The target is an SMI1/KNR4 family protein from Curtobacterium.

Target sequence: MRQRQTTGVERRQLDALAITPEGFRYPERFQQALAQQPLPEITPFMWLSEYEDQATNWAEIVATQFPARTLVPFAKHEDTDDVFCFEATDHSGNPPVHIIHTFTTPGWEYRGTWSTFDVWWEEMEEQHAAWLAEQEAEED

Starting binder: GFRPSKKYRKKMRKKIKVLKKLYKKLDKDLDKVKNDKELAKVVKVHAKEILKYIEENASEEDDYIFKDYLLKLAENDPDKFARHFLAMVN

A model of the two together, with the target as the first chain:
């Protein structure tokens, strides 16, 4: 019997992913972000841990479409198929972050990278601030 | 940068809104499912409407890749169809 979780599931998952590639370690900064109540605001992006099973589902999606890569998705753009993934072949605990465009021709999915999670986070804060300014302009 | 244009985001948001409505119809019937046989039946019925919408509104190769992904799941793994479709529309 499948238990429906879609109507009651809005709780954040503090343990971002249950299963990761062997040797991969989440950055400390990422773990700190996921421990916050509420989660840090990054609209128009979202944390995959915001909803039960979403990080697991996106890990399955990415692994199916791009089997030649070793990726751990953790966030995405709300309105597109752009997914932010850790480079999981990097075992340092501070891996690069790639933006991967899903549901595209294999070989064309790579859309950018940040050298670390911290660098990625700084840009997301900038883009969130820009998004807020854009919302204020539209309300006027 | 990778920030999509306001026009592109608006177009995608409109498409996602329709797909969310189609998911809610599927989800409502999924609440009644008691076994894998019923799950496959429910998914088969709803997948026809969902895939029809996607195909009718497909304009780029990525849209057909998206359609083919969901079609294979509807045929081979109804549970994954429901879970991955939900992930894609959130």
């Amino acid at each position: 019997m499948r238990q429906r979780q879609t109507t009651g599931v809005e709780r954040r998952q503090l343990d971002a992913l249950a299963i990761t590639p062997e040797g991969f370690r989440y950055p400390e900064r990422f773990q700190q972000a996921l421990a916050q109540q509420p989660l840090p605001e990054i609209t128009p992006f979202m944390w995959l841990s915001e909803y039960e099973d979403q990080a697991t589902n996106w890990a399955e999606i990415v692994a199916t479409q791009f089997p030649a890569r070793t990726l751990v998705p953790f966030a995405k753009h709300e309105d597109t198929d752009d997914v932010f993934c850790f480079e999981a072949t990097d075992h340092s605990g501070n891996p690069p972050v790639h933006i991967i465009h899903t549901f595209t021709t294999p070989g064309w999915e790579y859309r950018g990278t940040w050298s670390t999670f911290d660098v990625w986070w700084e840009e997301m804060e900038e883009q969130h601030a820009a998004w807020l300014a854009e919302q204020e302009a539209e309300e006027d | 940068g990778f920030r999509p244009s306001k026009k592109y985001r608006k177009k995608m948001r409109k498409k996602i809104k329709v797909l969310k409505k189609l998911y809610k119809k599927l989800d409502k019937d999924l609440d009644k499912v008691k076994n894998d046989k019923e799950l496959a039946k429910v998914v088969k019925v709803h997948a026809k409407e969902i895939l029809k919408y996607i195909e009718e509104n497909a304009s780029e190769e990525d849209d057909y890749i998206f359609k083919d992904y969901l079609l294979k799941l509807a045929e081979n793994d109804p549970d994954k169809f429901a879970r991955h479709f939900l992930a894609m529309v959130n």

None of these binders has been made or tested, so every structure and binding outcome is a computed prediction.

## Trial 1: Y8F and R9K

After Y8F and R9K, the interface is predicted to be less stable than in the starting design. In the binder's first helix, Tyr8 rests against target Thr80 and Arg9 against target His77. Neither replacement keeps a steady contact, the binder shifts, and its Arg13 loses a salt bridge to target Asp79. Even conservative swaps can disturb their neighbors, and the starting design remains the current lead.

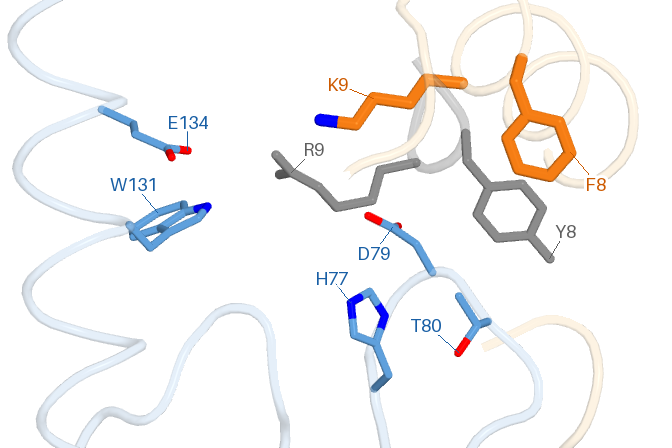
Y8F and R9K near target His77, Asp79 and Thr80, with old side chains gray, new ones orange and target residues blue. Dashes in these pictures mark polar contacts in a single prediction; the text goes by what most predictions agree on, which may be fewer bonds.

## Trial 2: R9N and H84V

With R9N and H84V, the binder is expected to bind far less readily. In the current lead, Arg9 touches target His77, while His84 in helix 4 lies against target Asn57, Glu60 and Ile61 and hydrogen-bonds to Glu60. Valine's side chain cannot make that bond, but the variant has no reliable placement on the target, so this explanation is tentative.

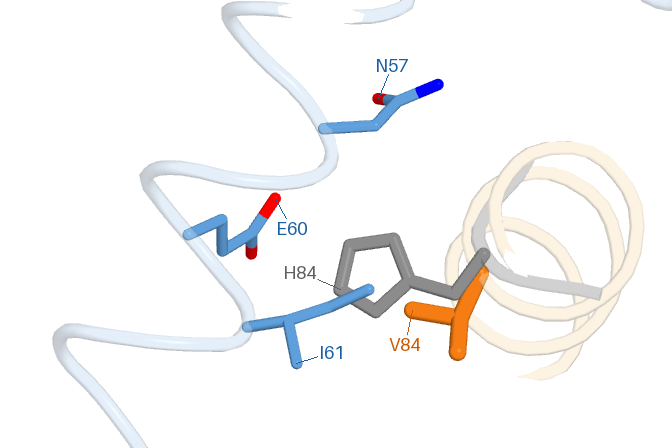
H84V beside target Asn57, Glu60 and Ile61.

## Trial 3: L30I and Y69N

For predicted binding, L30I with Y69N is strongly detrimental. Binder position 30 only grazes the target with either residue. Tyr69, in helix 3, spreads across target Thr64, Gln65 and Phe103, whereas the small asparagine holds none of them. Binder Glu61 also loses its hydrogen bond to target Thr105. The missing aromatic ring is the likelier cause.

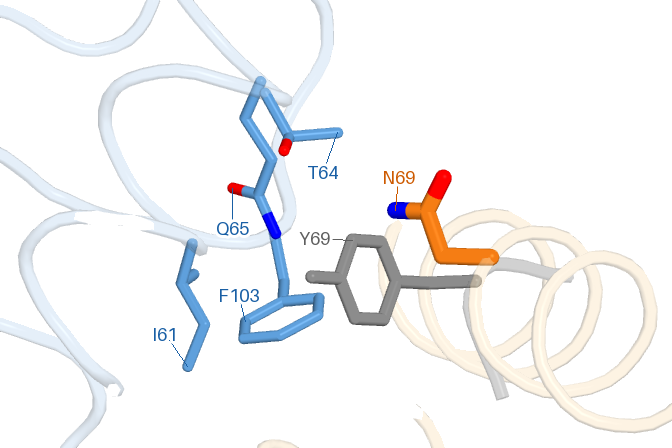
Y69N beside target Thr64, Gln65 and Phe103.

## Trial 4: D79E and M88Q

Swapping D79E and M88Q in helix 4 gives a much less stable predicted interface. The binder's own Asp79 has no lasting target contact, but its Met88 nestles against target Ile61 and Phe103. A polar amide probably suits that hydrophobic patch poorly, although the modelled complex is too uncertain to show new contacts.

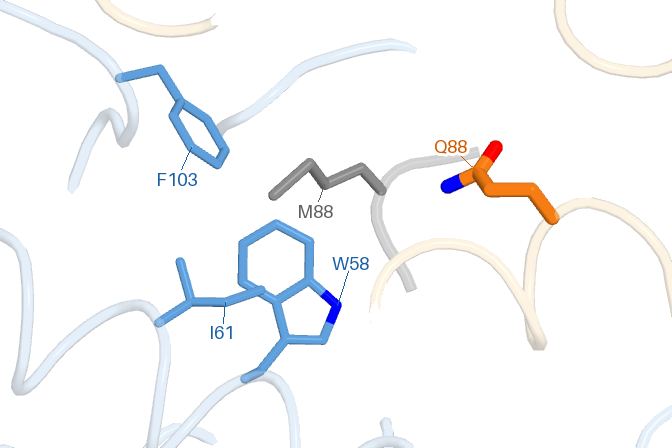
M88Q, overlaid on the earlier design's pose, with target Trp58, Ile61 and Phe103.

## Trial 5: F66P and H84F

Carrying F66P and H84F, the binder is predicted to engage the target much less readily. No dependable pose emerges, leaving only chemical inference. Phe66 normally meets target Phe103, and proline there may distort helix 3. Phenylalanine at binder position 84 keeps a ring but, like valine, cannot hydrogen-bond to target Glu60.

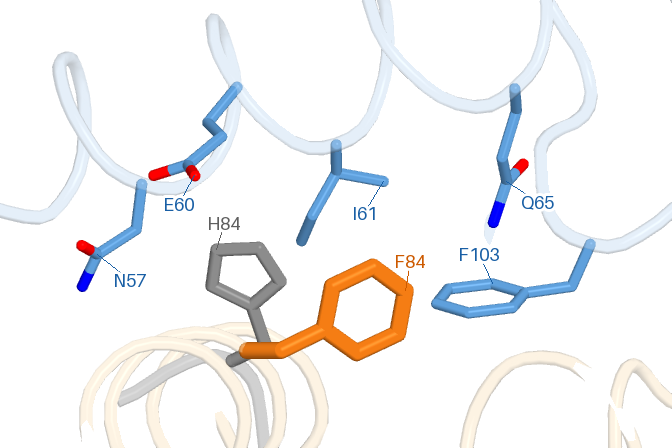
H84F beside target Asn57, Glu60 and Ile61.

## Trial 6: R3K and D27E

As far as computed binding goes, R3K with D27E is about neutral. Arg3, in the binder's opening loop, forms a salt bridge with target Glu134, and lysine pairs with target Glu123 instead. Binder position 27 makes no steady contact either way. One ion pair seems to replace another, and neither swap is kept.

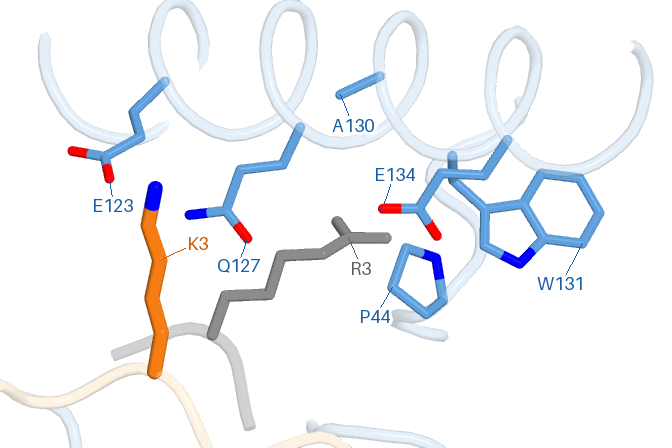
R3K with target Glu123, Gln127 and Glu134.

## Trial 7: K6Q and L86V

The modelled interface after K6Q and L86V is less stable. Lys6 in helix 1 pairs with target Glu138, and neutral glutamine gives up that salt bridge. In helix 4, Leu86 has no regular partner and valine merely brushes target Gln54. The lost charge may be responsible, though neither swap is tried alone.

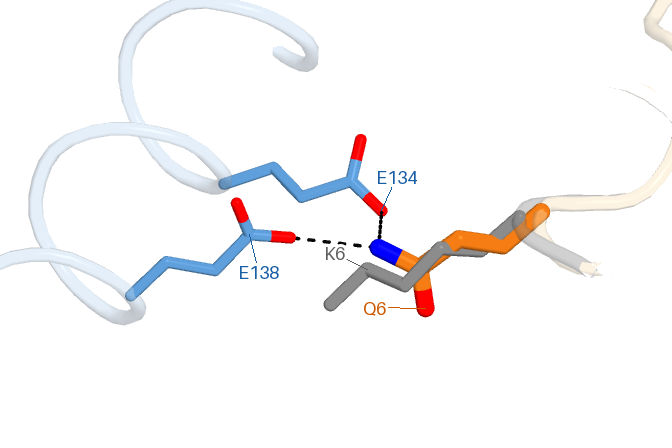
K6Q with target Glu134 and Glu138.

## Trial 8: Y8H and Y69N

With Y8H and Y69N, the binder is expected to bind far less readily. His8 loses the tyrosine's contact with target Thr80, and Asn69 keeps target Phe103 but lets go of Thr64 and Gln65. The hydrogen bond from binder Glu61 to target Thr105 disappears again. Two large setbacks now share Y69N, which strengthens the case for that tyrosine.

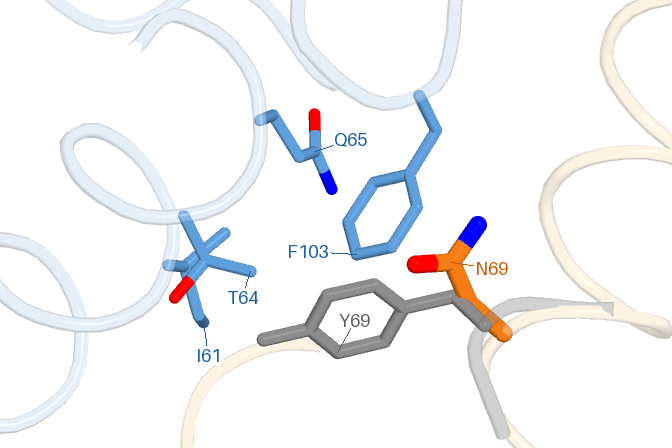
Y69N with target Ile61, Thr64, Gln65 and Phe103.

## Trial 9: R83Y

For predicted binding, R83Y alone is severely detrimental. Arg83, in helix 4, hydrogen-bonds to target Asn57 and forms a salt bridge with target Glu60. The tyrosine variant cannot be placed with confidence, but a rigid, uncharged ring is plausibly a poor substitute for a flexible cation beside an acid.

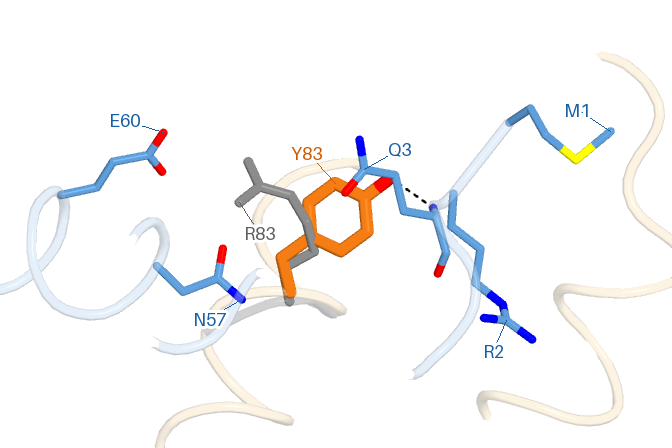
R83Y with target Met1, Asn57 and Glu60.

## Trial 10: M12R and F66L

After M12R and F66L, the interface is predicted to be more stable. Met12 in helix 1 scarcely reaches target Asp79. Arginine lies along target Asp79 and Thr80, hydrogen-bonds to the Asp79 backbone and forms a salt bridge with Asp81, a natural match for this acidic loop. Binder Leu66 preserves the contact with target Phe103, while binder Met88 slips off target Ile61. The contacts point toward Arg12 without isolating its effect, and both swaps enter the current lead.

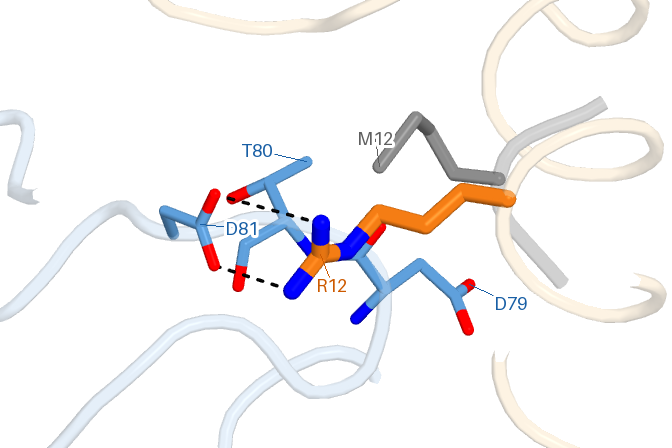
M12R beside target Asp79, Thr80 and Asp81.

## Trial 11: K80N and R83S

Given K80N and R83S, the binder is predicted to bind much less readily than the current lead. Binder position 80 skims target Glu60 before and after. Ser83 reaches target Asn57 through a backbone hydrogen bond, but the salt bridge to Glu60 is gone. As with R83Y, losing the positive charge is a likely cause.

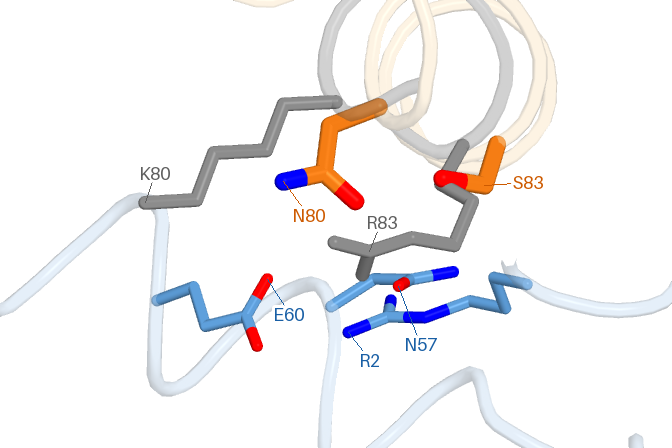
K80N and R83S with target Arg2, Asn57 and Glu60.

## Trial 12: D62G

As far as computed binding goes, D62G is beneficial. In the current lead, Asp62 in helix 3 hydrogen-bonds to target His101, whereas glycine only grazes target Phe103. Binder Met88 regains target Ile61, and binder Arg12 loses its bond to the backbone of target Asp79. These contacts do not clearly explain the gain, though burying a carboxylate may cost more than its hydrogen bond repays. The swap is carried forward.

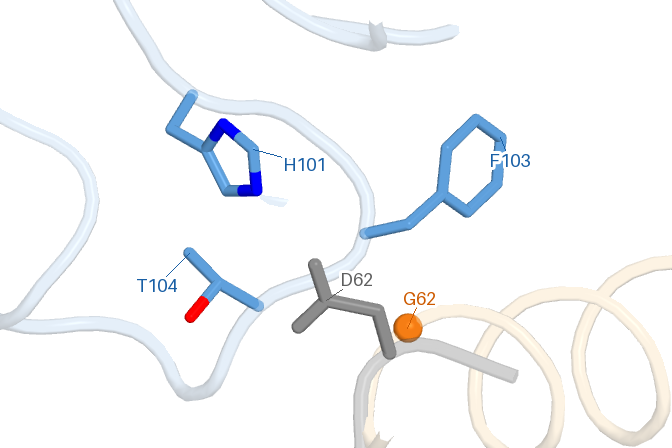
D62G beside target His101, Phe103 and Thr104.

## Trial 13: K6R and M88Y

The modelled interface after K6R and M88Y is more stable. Binder Tyr88 keeps methionine's contacts with target Trp58 and Phe103, gives up Ile61 and adds a hydrogen bond to Asp81. A ring with a polar tip seems suited to an aromatic patch bordered by an acid. Meanwhile, binder Arg6 loses lysine's salt bridge to target Glu138, and binder Arg12 comes close to the like-charged target Lys76. Tyrosine is thus the likelier contributor, but the swaps are judged together and both join the current lead.

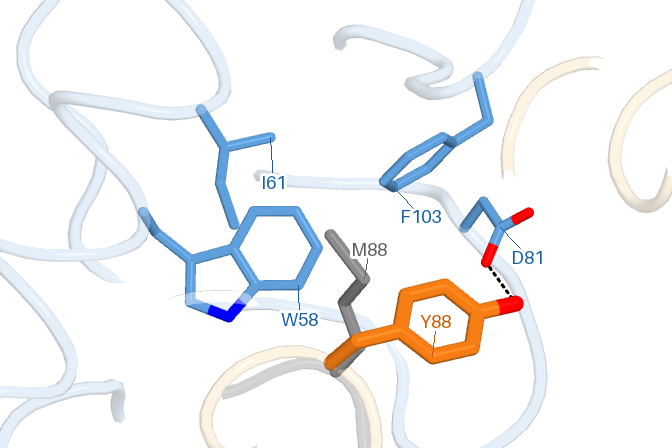
M88Y among target Trp58, Ile61, Asp81 and Phe103.

## Trial 14: N90Q

With N90Q, the binder is expected to bind about as before. Its terminal Asn90 touches target Tyr51 and hydrogen-bonds to target Gln3. The longer glutamine keeps only Tyr51, suggesting that this bond adds little. The current lead retains asparagine.

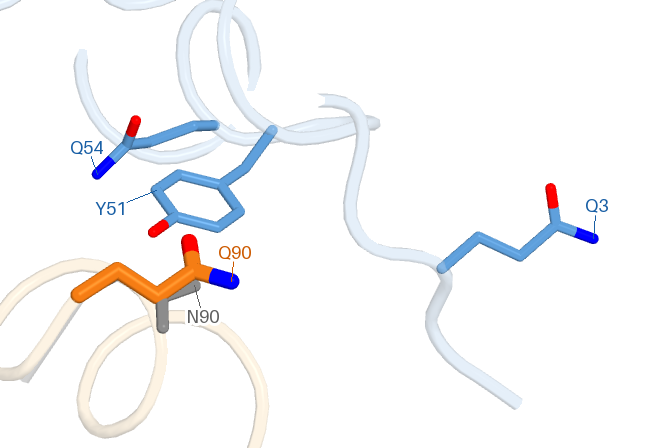
N90Q with target Gln3, Tyr51 and Gln54.

## Trial 15: G1P

For predicted binding, G1P is essentially neutral. The binder's Gly1 has no steady partner, while proline settles against target Trp114, and binder Asp27 gains a salt bridge to target Arg2. The extra contacts bring no clear advantage, and the swap is not kept.

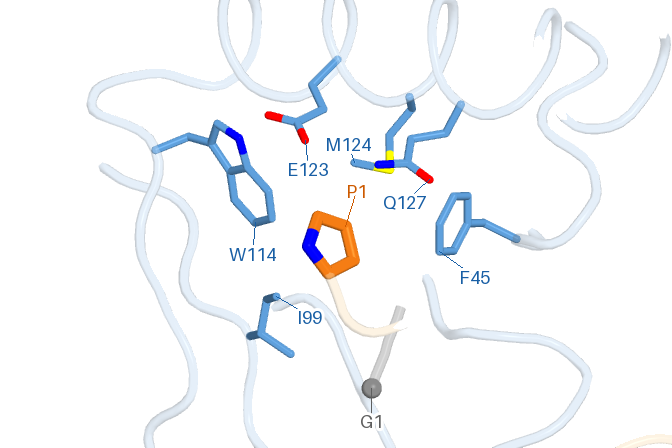
G1P, with the old binder overlaid on the new pose, near target Phe45, Ile99 and Trp114.

## Trial 16: R6Y and A87K

After R6Y and A87K, the predicted interface is far less stable. Binder Tyr6 loses arginine's faint contact with target Glu138. Ala87 in helix 4 fits against target Trp58 and makes backbone hydrogen bonds to Gln54 and Trp58. Lysine instead lies along target Asp53, Gln54 and Asn57 and bonds to the Glu52 backbone, and the binder shifts. There is probably too little room beside Trp58 for a long side chain.

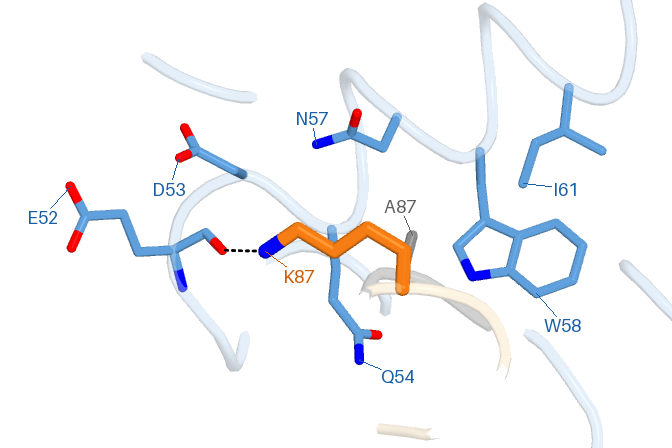
A87K with target Glu52, Asp53, Gln54, Asn57 and Trp58.

## What the target wants

The best design overall comes from trial 13. It carries K6R, M12R, D62G, F66L and M88Y, has a confidently modelled interface, and is predicted to bind far better than the start.

Final binder: GFRPSRKYRKKRRKKIKVLKKLYKKLDKDLDKVKNDKELAKVVKVHAKEILKYIEENASEEGDYILKDYLLKLAENDPDKFARHFLAYVN

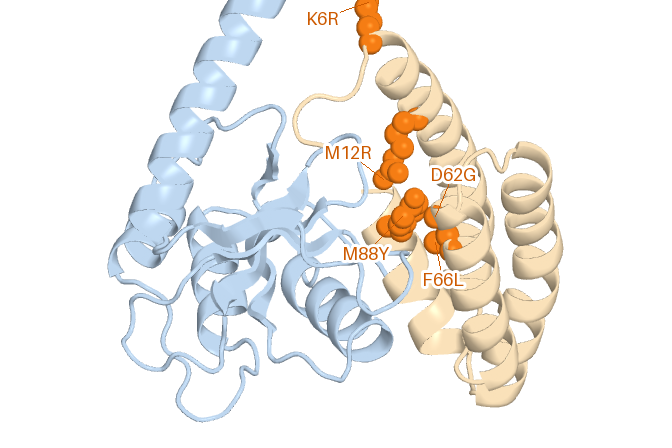
The final complex, with the target pale blue, the binder pale orange and side chains that differ from the start as orange spheres.

The predictions favor positive side chains facing the target's acids: binder Arg83 at Glu60, and binder Arg12 and Arg13 at the loop from Asp79 to Asp81. They also favor nonpolar cover for target Phe103, supplied by binder Ile65, Leu66, Tyr69 and Tyr88, the last adding a hydrogen bond to target Asp81. The binder appears to need a hydrogen-bonding residue such as histidine at 84, and small residues at 62 and 87. Its chain ends are more tolerant.

The predictions argue against removing the charge at binder position 83 or the ring at 69. More tentatively, since each comes from paired swaps, they discourage proline at 66, a purely hydrophobic residue at 84, lysine at 87, glutamine at 88, an uncharged residue at 6, and replacing Tyr8 or Arg9.